The target is a Nudix hydrolase domain-containing protein from Bacteroidota. Its site combines phenylalanine-rich loops and strands with a border of charged residues.

Target sequence: MTKRFNIRVYALISNGAGEILVSDEMRHGRAFTKFPGGGLEWGEGLKTALERELMEELGLACQVGRLFYVNDFFQASAFRAEDQLLSFYYEASTIDPSGIPATQHAYPLLEEGEKFRWLEVKTIRPEMFTFPIDQVVAAMLRSQPE

Starting minibinder, 71 residues: GIEELSAELREMMMQGPKNPPPQIPAARDLIRRIRAALADDPDSEELQHLLNNAEALLWALENGDDVDDPQ

In silico complex, binder last:
């Protein structure tokens, strides 16, 4: 297997009411909860990749702001042991947060697809997220002053 | 208890050069133990999250090369 870097970009989108946007996915019978975003493609800058991912996922143009976090520890992908993850988390916003397609759905999802929901930062816990780097970010968000 | 189960899952998820790769039988055993704990406390949101995450790990171990990485 070829060892490679797997570069990911994710958005921390707040609604101004103490909530942050999360993605609930169901794929092939497995549920995940993650921050919105995805993989860097060759030829893209990190912010451009995140803008593309957010347009694809939310249907909205979002402004990508400052870099919040990138993991500074080695993390292999749970899915491909030869992938070394580097995950960049940016603050992001849109003019109209009410236009984000968030719902009050049950989670974890039971049907194939992806839905978005607002998660209260005051009660955020790492185990609410499936994968380890998102869990570190959740812990950082919980520790911020109110 | 849940603290020990949570620490075991975290160790399996933190894949790196210093940690051995998780094994499918070990992940299945952890899931079994989480399910037993959840049966004794079925309303525990913490245990339900832990179960979901352990099941995602097992799925990744069983299918990893054949799927797009959701991380």
């Amino acid at each position: 297997m070829t060892k490679r870097f797997n570069i990911r970009v994710y958005a921390l989108i707040s609604n101004g009411a103490g909530e942050i946007l999360v993605s609930d996915e169901m794929r092939h019978g497995r549920a995940f909860t993650k921050f919105p975003g995805g993989g860097l493609e060759w030829g893209e800058g990190l912010k451009t990749a995140l803008e593309r991912e957010l347009m694809e996922e939310l249907g909205l143009a979002c402004q990508v702001g400052r870099l919040f976090y990138v993991n500074d520890f080695f993390q292999a992908s749970a899915f491909r042991a030869e992938d070394q993850l580097l995950s960049f988390y940016y603050e992001a916003s849109t003019i109209d947060p009410s236009g984000i397609p968030a719902t009050q759905h049950a989670y974890p999802l039971l049907e194939e697809g992806e839905k978005f929901r607002w998660l209260e930062v005051k009660t955020i816990r790492p185990e609410m997220f499936t994968f380890p780097i998102d869990q570190v970010v959740a812990a950082m968000l919980r520790s911020q002053p109110e | 208890g849940i603290e020990e189960l949570s620490a075991e899952l975290r160790e399996m998820m933190m894949q790196g050069p210093k940690n051995p790769p998780p094994q499918i039988p070990a992940a299945r055993d952890l899931i079994r133990r989480i399910r037993a704990a959840l049966a004794d406390d079925p309303d525990s949101e913490e245990l339900q999250h832990l179960l979901n995450n352990a099941e995602a790990l097992l799925w990744a171990l069983e299918n990893g090369d054949d799927v797009d990485d959701p991380q």

All structures and binding effects described here are computed, not measured.

The binder's first helix lies against target Phe131 and Pro132, its third helix runs from target Glu127 to Phe32 and Phe79, and its tail reaches target Tyr10. Each trial makes substitutions in the template, the best binder so far.

Trial 1. What do Met13Phe and Asp65Pro do together?

Result: They are predicted to improve binding, and both enter the template. In the first helix, Phe13 keeps methionine's contacts with target Gln75, Phe131 and Pro132 and adds Ala78. Position 65, in the third helix, still only grazes the target. An aromatic ring plausibly suits the nonpolar patch, but neither substitution is tested alone.

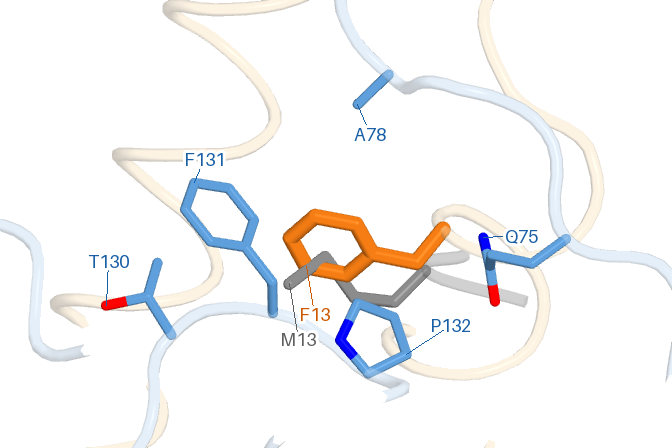
Met13Phe, with the old side chain gray, the new one orange, and target residues including Ala78, Phe131 and Pro132 blue. Here and below, any dashes link polar atoms that lie close in one sampled model; only those that persist from model to model count as bonds in the text.

Trial 2. How does Gln71Phe fare at the tail's tip?

Result: It scores far below the template. Glutamine hydrogen-bonds to target Ser77 and rests against Leu85; phenylalanine gives up both and meets target Phe32 and Lys34. This suggests that a polar side chain matters here despite the aromatic surroundings.

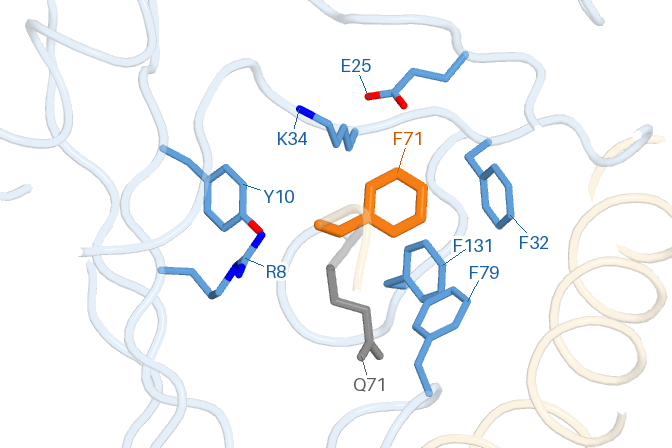
Gln71Phe among target Tyr10, Phe32, Lys34, Phe79 and Phe131.

Trial 3. What follows from Glu55Tyr, Leu57Arg, Pro65Val and Pro70Tyr?

Result: The variant comes out far behind in the prediction, with no reliable placement on the target. In the template, Glu55 forms a salt bridge with target Arg30, and Pro70 nestles among target Phe32, Phe79 and Phe131. Losing that charge or the tail's rigid proline could be responsible.

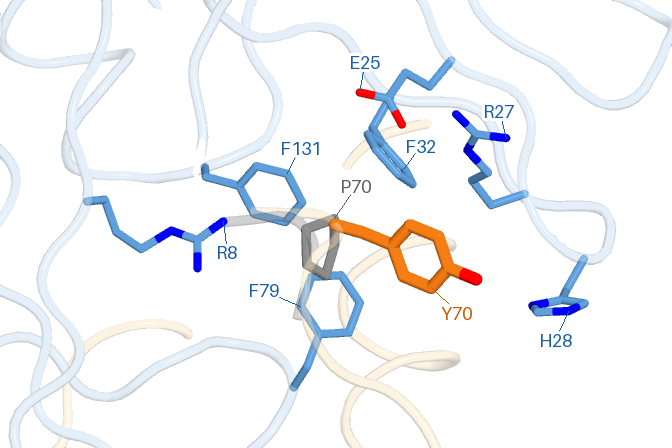
Pro70Tyr near target Phe32, Phe79 and Phe131.

Trial 4. What happens with Ala56His and Gly64Phe in the third helix?

Result: The pair is predicted to impair binding severely, leaving the binder's position uncertain. The template's Ala56 lies against target Phe32, and its Gly64 makes a backbone hydrogen bond to target Arg80. Either spot may lack room for a ring.

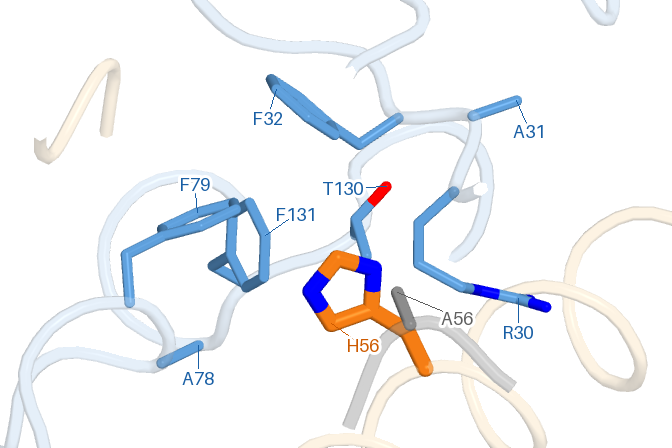
Ala56His near target Phe32, Phe79 and Phe131.

Trial 5. How does Leu61Lys, in the same helix, compare?

Result: It scores below the template. Both side chains merely brush target Ala78, but binder Phe13 loses its contacts with target Ala78, Phe131 and Pro132, while other contacts form elsewhere. Leucine may help hold the binder's helices in place.

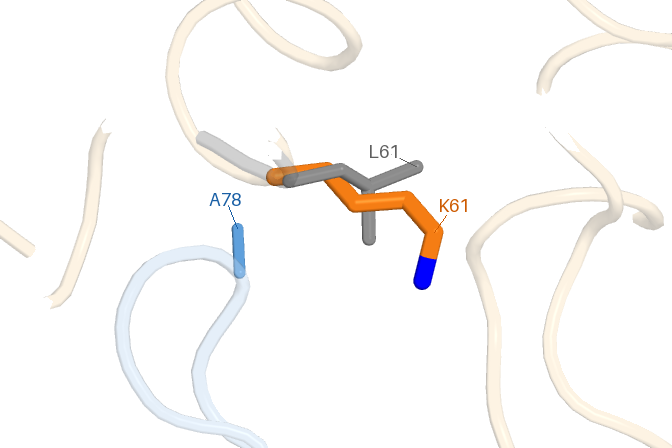
Leu61Lys beside target Ala78.

Trial 6. What comes of Gly16Lys, Trp59Gly, Leu61Val and Gln71Asp?

Result: The set comes out far behind in the prediction and cannot be placed with confidence. Glycine removes the third-helix ring that lies against target His28, Arg30, Phe32 and Phe79, while aspartate puts a shorter, charged side chain at the tail's tip. Both are plausible costs.

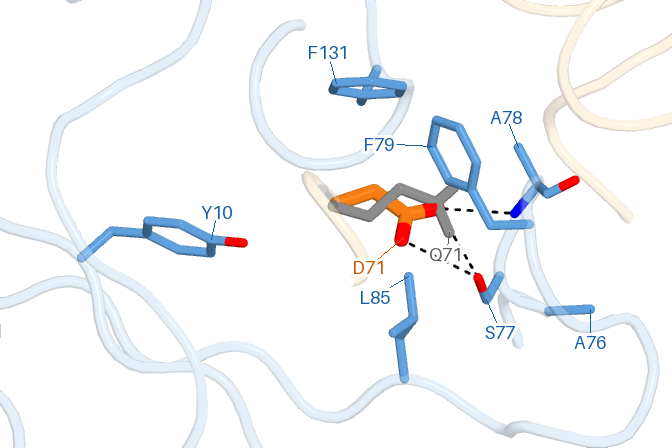
Gln71Asp near target Tyr10, Ser77 and Leu85.

Trial 7. Where do Glu45Trp, Trp59Ile, Val67Gly and Pro70Ile leave the design?

Result: It scores far below the template, and its modelled arrangement is unreliable. Binder Trp59, Val67 and Pro70 all touch target Phe79 in the template, so replacing them together probably dismantles a hydrophobic cluster.

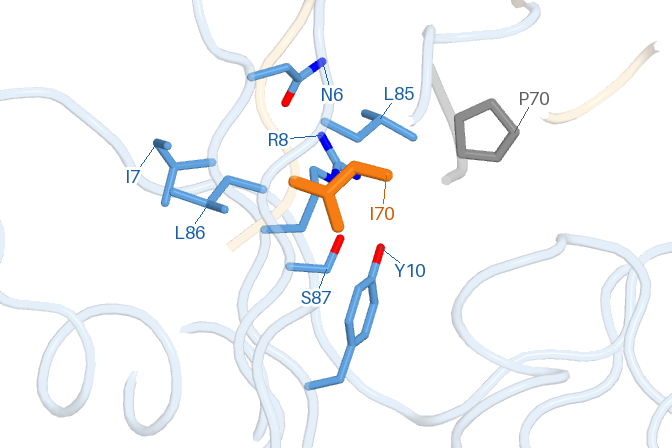
Pro70Ile, laid onto the earlier design's pose, with target Asn6, Arg8, Tyr10 and Leu85.

Trial 8. What is the effect of Phe13Glu, His49Lys, Trp59Phe and Asp66Glu?

Result: They are predicted to impair binding greatly, and no dependable complex emerges. Glu13 brings charge to a position facing nonpolar target Phe131 and Pro132, and Phe59 offers less surface than tryptophan. Either may hurt, as may losing binder His49 from beside target Met128.

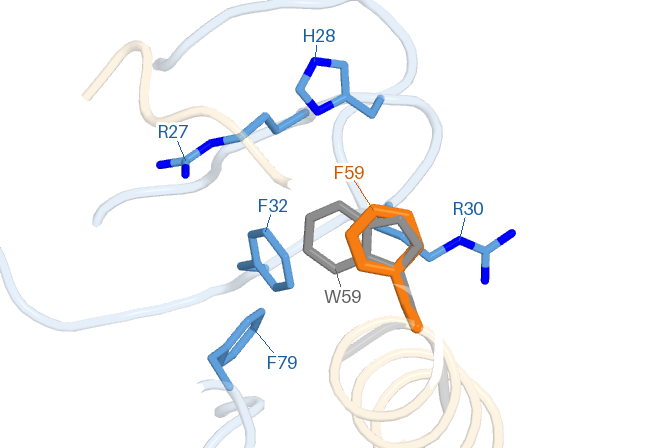
Trp59Phe, laid onto the earlier design's pose, with target His28, Arg30, Phe32 and Phe79.

Trial 9. What does the charge reversal Glu46Arg do in the third helix?

Result: It comes out ahead in the prediction and joins the template. Glutamate sits near target Glu127, a like charge, whereas arginine forms a salt bridge with it. Arginine also lies against the positive target Arg125, but the new attraction appears to outweigh that repulsion.

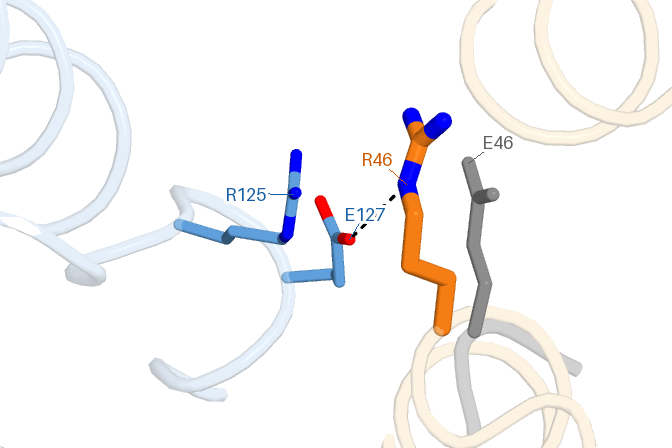
Glu46Arg beside target Arg125 and Glu127.

Trial 10. How do Met14Glu, Gly16Ala, Val67Tyr and Asp69Ala fare?

Result: Together they score far below the template. Binder positions 14, 67 and 69 lose hydrogen bonds to target Ala76, Arg80 and Ser77, respectively. The new tyrosine reaches target Arg27 and His28, but binder Trp59 leaves target Phe32. The added surface apparently cannot repay these losses.

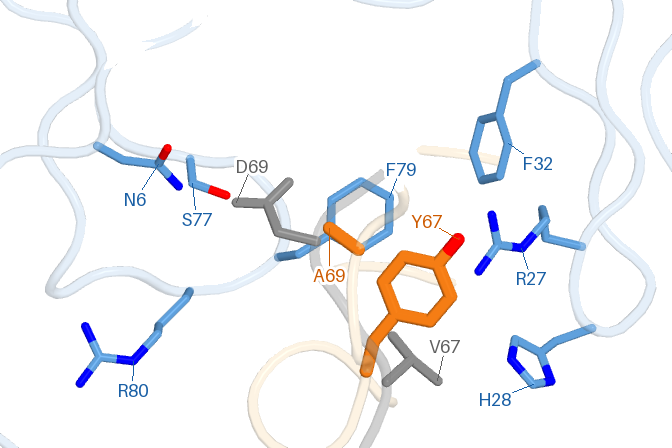
Val67Tyr and Asp69Ala among target Arg27, His28, Ser77, Phe79 and Arg80.

Trial 11. What about Phe13Trp, Arg46His, Asn53Lys and Val67Thr?

Result: This variant comes out far behind in the prediction, without a trustworthy fit. It removes the arginine paired with target Glu127 and the asparagine that hydrogen-bonds to the target backbone at Glu127 and Phe129. A long lysine probably cannot reproduce that geometry, though its share of the loss is unknown.

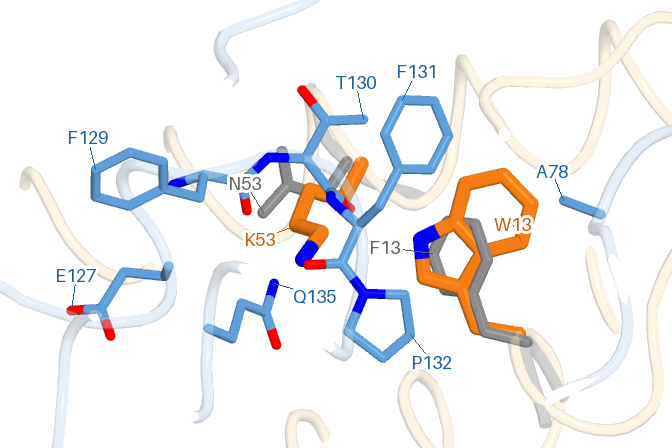
Phe13Trp and Asn53Lys, laid onto the earlier design's pose, with target Glu127, Phe129, Phe131 and Pro132.

Trial 12. What changes with Gln15Trp and His49Arg?

Result: The pair is predicted to impair binding sharply. Trp15 gains contact with target Ala76, Ser77 and Ala78, but binder Met14 and Pro17 lose contacts with that same loop. Arg49 adds a hydrogen bond to the backbone of target Met128 while approaching the positive target Arg117. Displaced neighbours or charge repulsion might explain the drop.

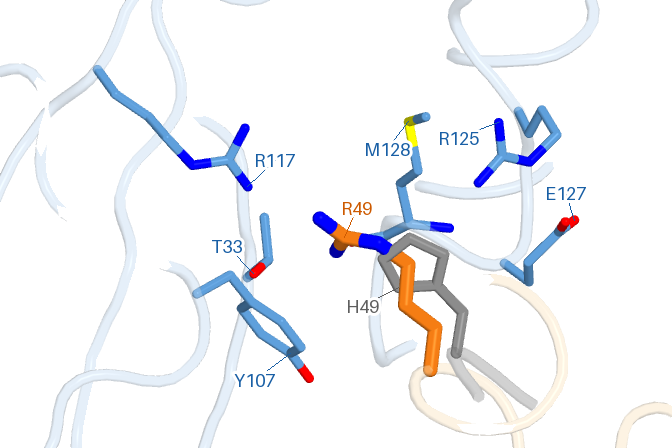
His49Arg among target Tyr107, Arg117, Glu127 and Met128.

Trial 13. What follows from Arg10Phe, Pro25Arg, Leu50Ile and Asp68Glu?

Result: The variant scores above the template and replaces it, carrying all four forward. In the first helix, Arg10 has no stable partner, whereas Phe10 lies against target Pro132, Gln135 and Val136. Ile50 newly touches target Glu127, Arg25 makes no lasting contact, and Glu68 loses a backbone hydrogen bond to target Arg27. Covering more nonpolar surface is a plausible benefit, but no substitution is isolated.

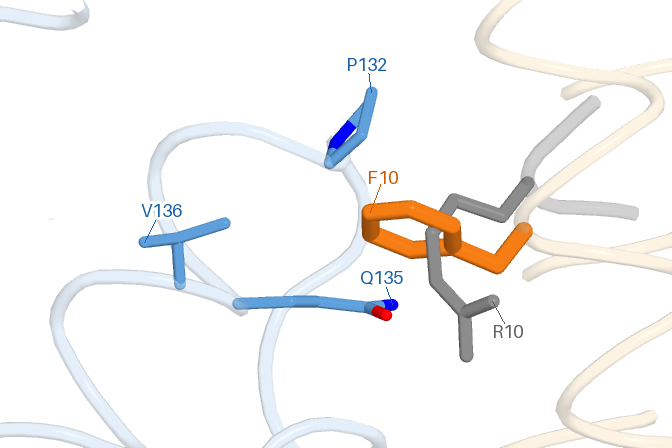
Arg10Phe beside target Pro132, Gln135 and Val136.

Trial 14. How do His49Phe and Gln71Met compare?

Result: They come out behind in the prediction. Phe49 keeps histidine's contacts with target Tyr107, Glu127 and Met128. Met71 touches more of the target than glutamine but loses the hydrogen bond to target Ser77. That echoes Gln71Phe, although either substitution could contribute here.

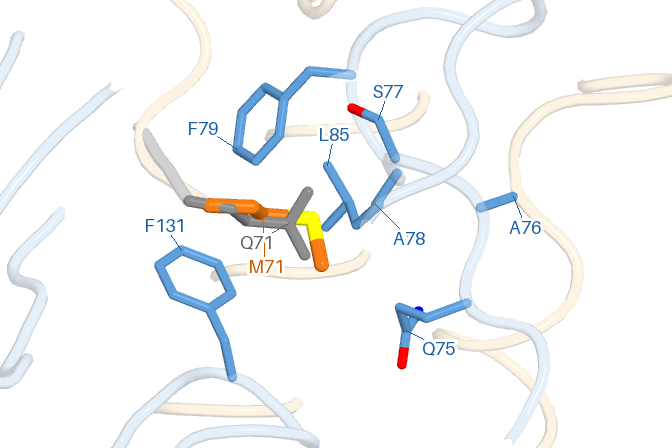
Gln71Met among target Ser77, Phe79, Leu85 and Phe131.

Trial 15. What does Asn63Tyr do, late in the third helix?

Result: It scores far below the template. Neither side chain holds a consistent target contact, so local contacts do not explain this. Elsewhere, binder Phe13, Met14 and Pro17 lose interactions with target Phe131, Gln75 and Arg80, respectively, suggesting an indirect shift.

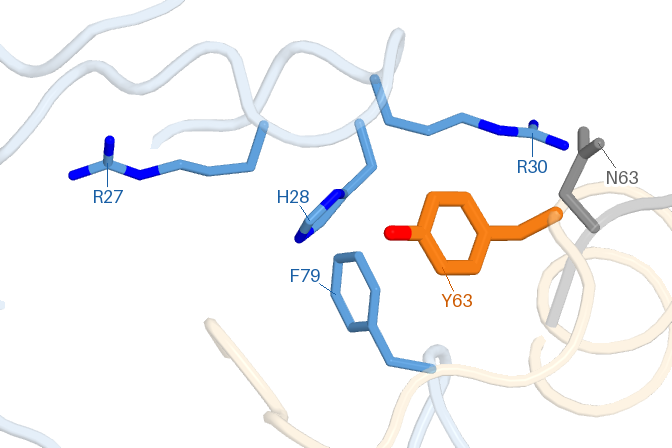
Asn63Tyr with target Arg27, His28, Arg30 and Phe79.

Trial 16. What happens with Ser6Ala and Gln15Glu in the first helix?

Result: The pair scores about level with the template and is not adopted. Neither position engages the target steadily before or after, which fits the lack of change.

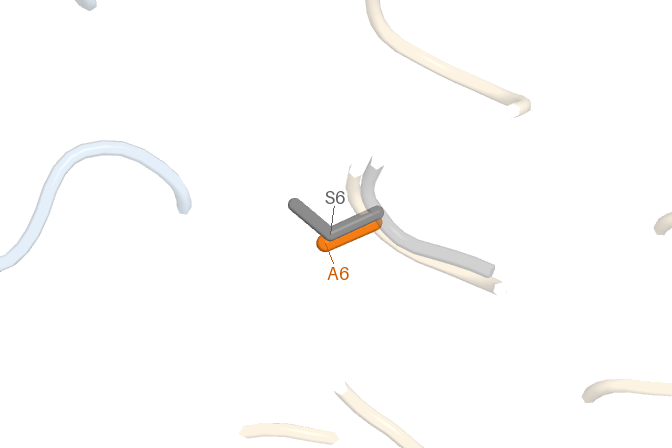
Ser6Ala, with no target residue close enough to draw.

The best design comes from trial 13 and is predicted to bind far better than the start. It carries Arg10Phe, Met13Phe, Pro25Arg, Glu46Arg, Leu50Ile, Asp65Pro and Asp68Glu.

Final sequence: GIEELSAELFEMFMQGPKNPPPQIRAARDLIRRIRAALADDPDSERLQHILNNAEALLWALENGPDVEDPQ

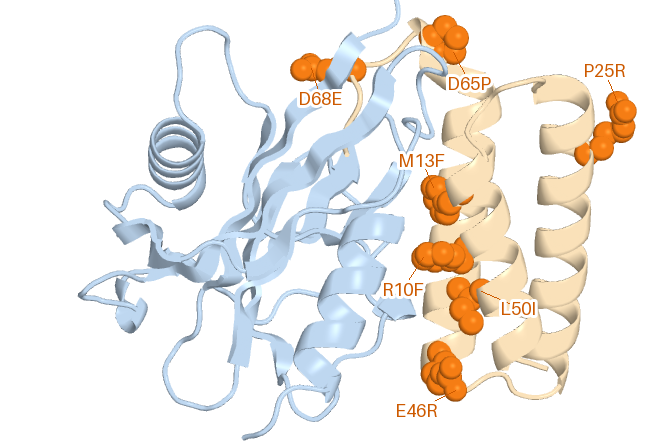
The final complex, with the target pale blue, the binder pale orange and side chains that differ from the start as orange spheres.

The predictions favor a binder with nonpolar Phe10, Phe13 and Met14 around target Pro132, and a positive residue at 46 facing target Glu127, the only gain traced to a single substitution. Along the third helix, the favored design keeps Asn53 for hydrogen bonds to the target backbone, Glu55 opposite target Arg30, and a small Ala56 against target Phe32. Its broad Trp59 ring, with Val67 and Pro70, surrounds target Phe79, while its polar Asp69 and Gln71 hydrogen-bond to target Ser77. Most of these preferences are inferred from grouped substitutions.

The predictions argue against a hydrophobic side chain at binder position 71, lysine at 61 and tyrosine at 63, even though the latter two positions scarcely meet the target. More tentatively, they disfavor shrinking binder Trp59, replacing its Pro70, or trading established hydrogen bonds for extra bulk.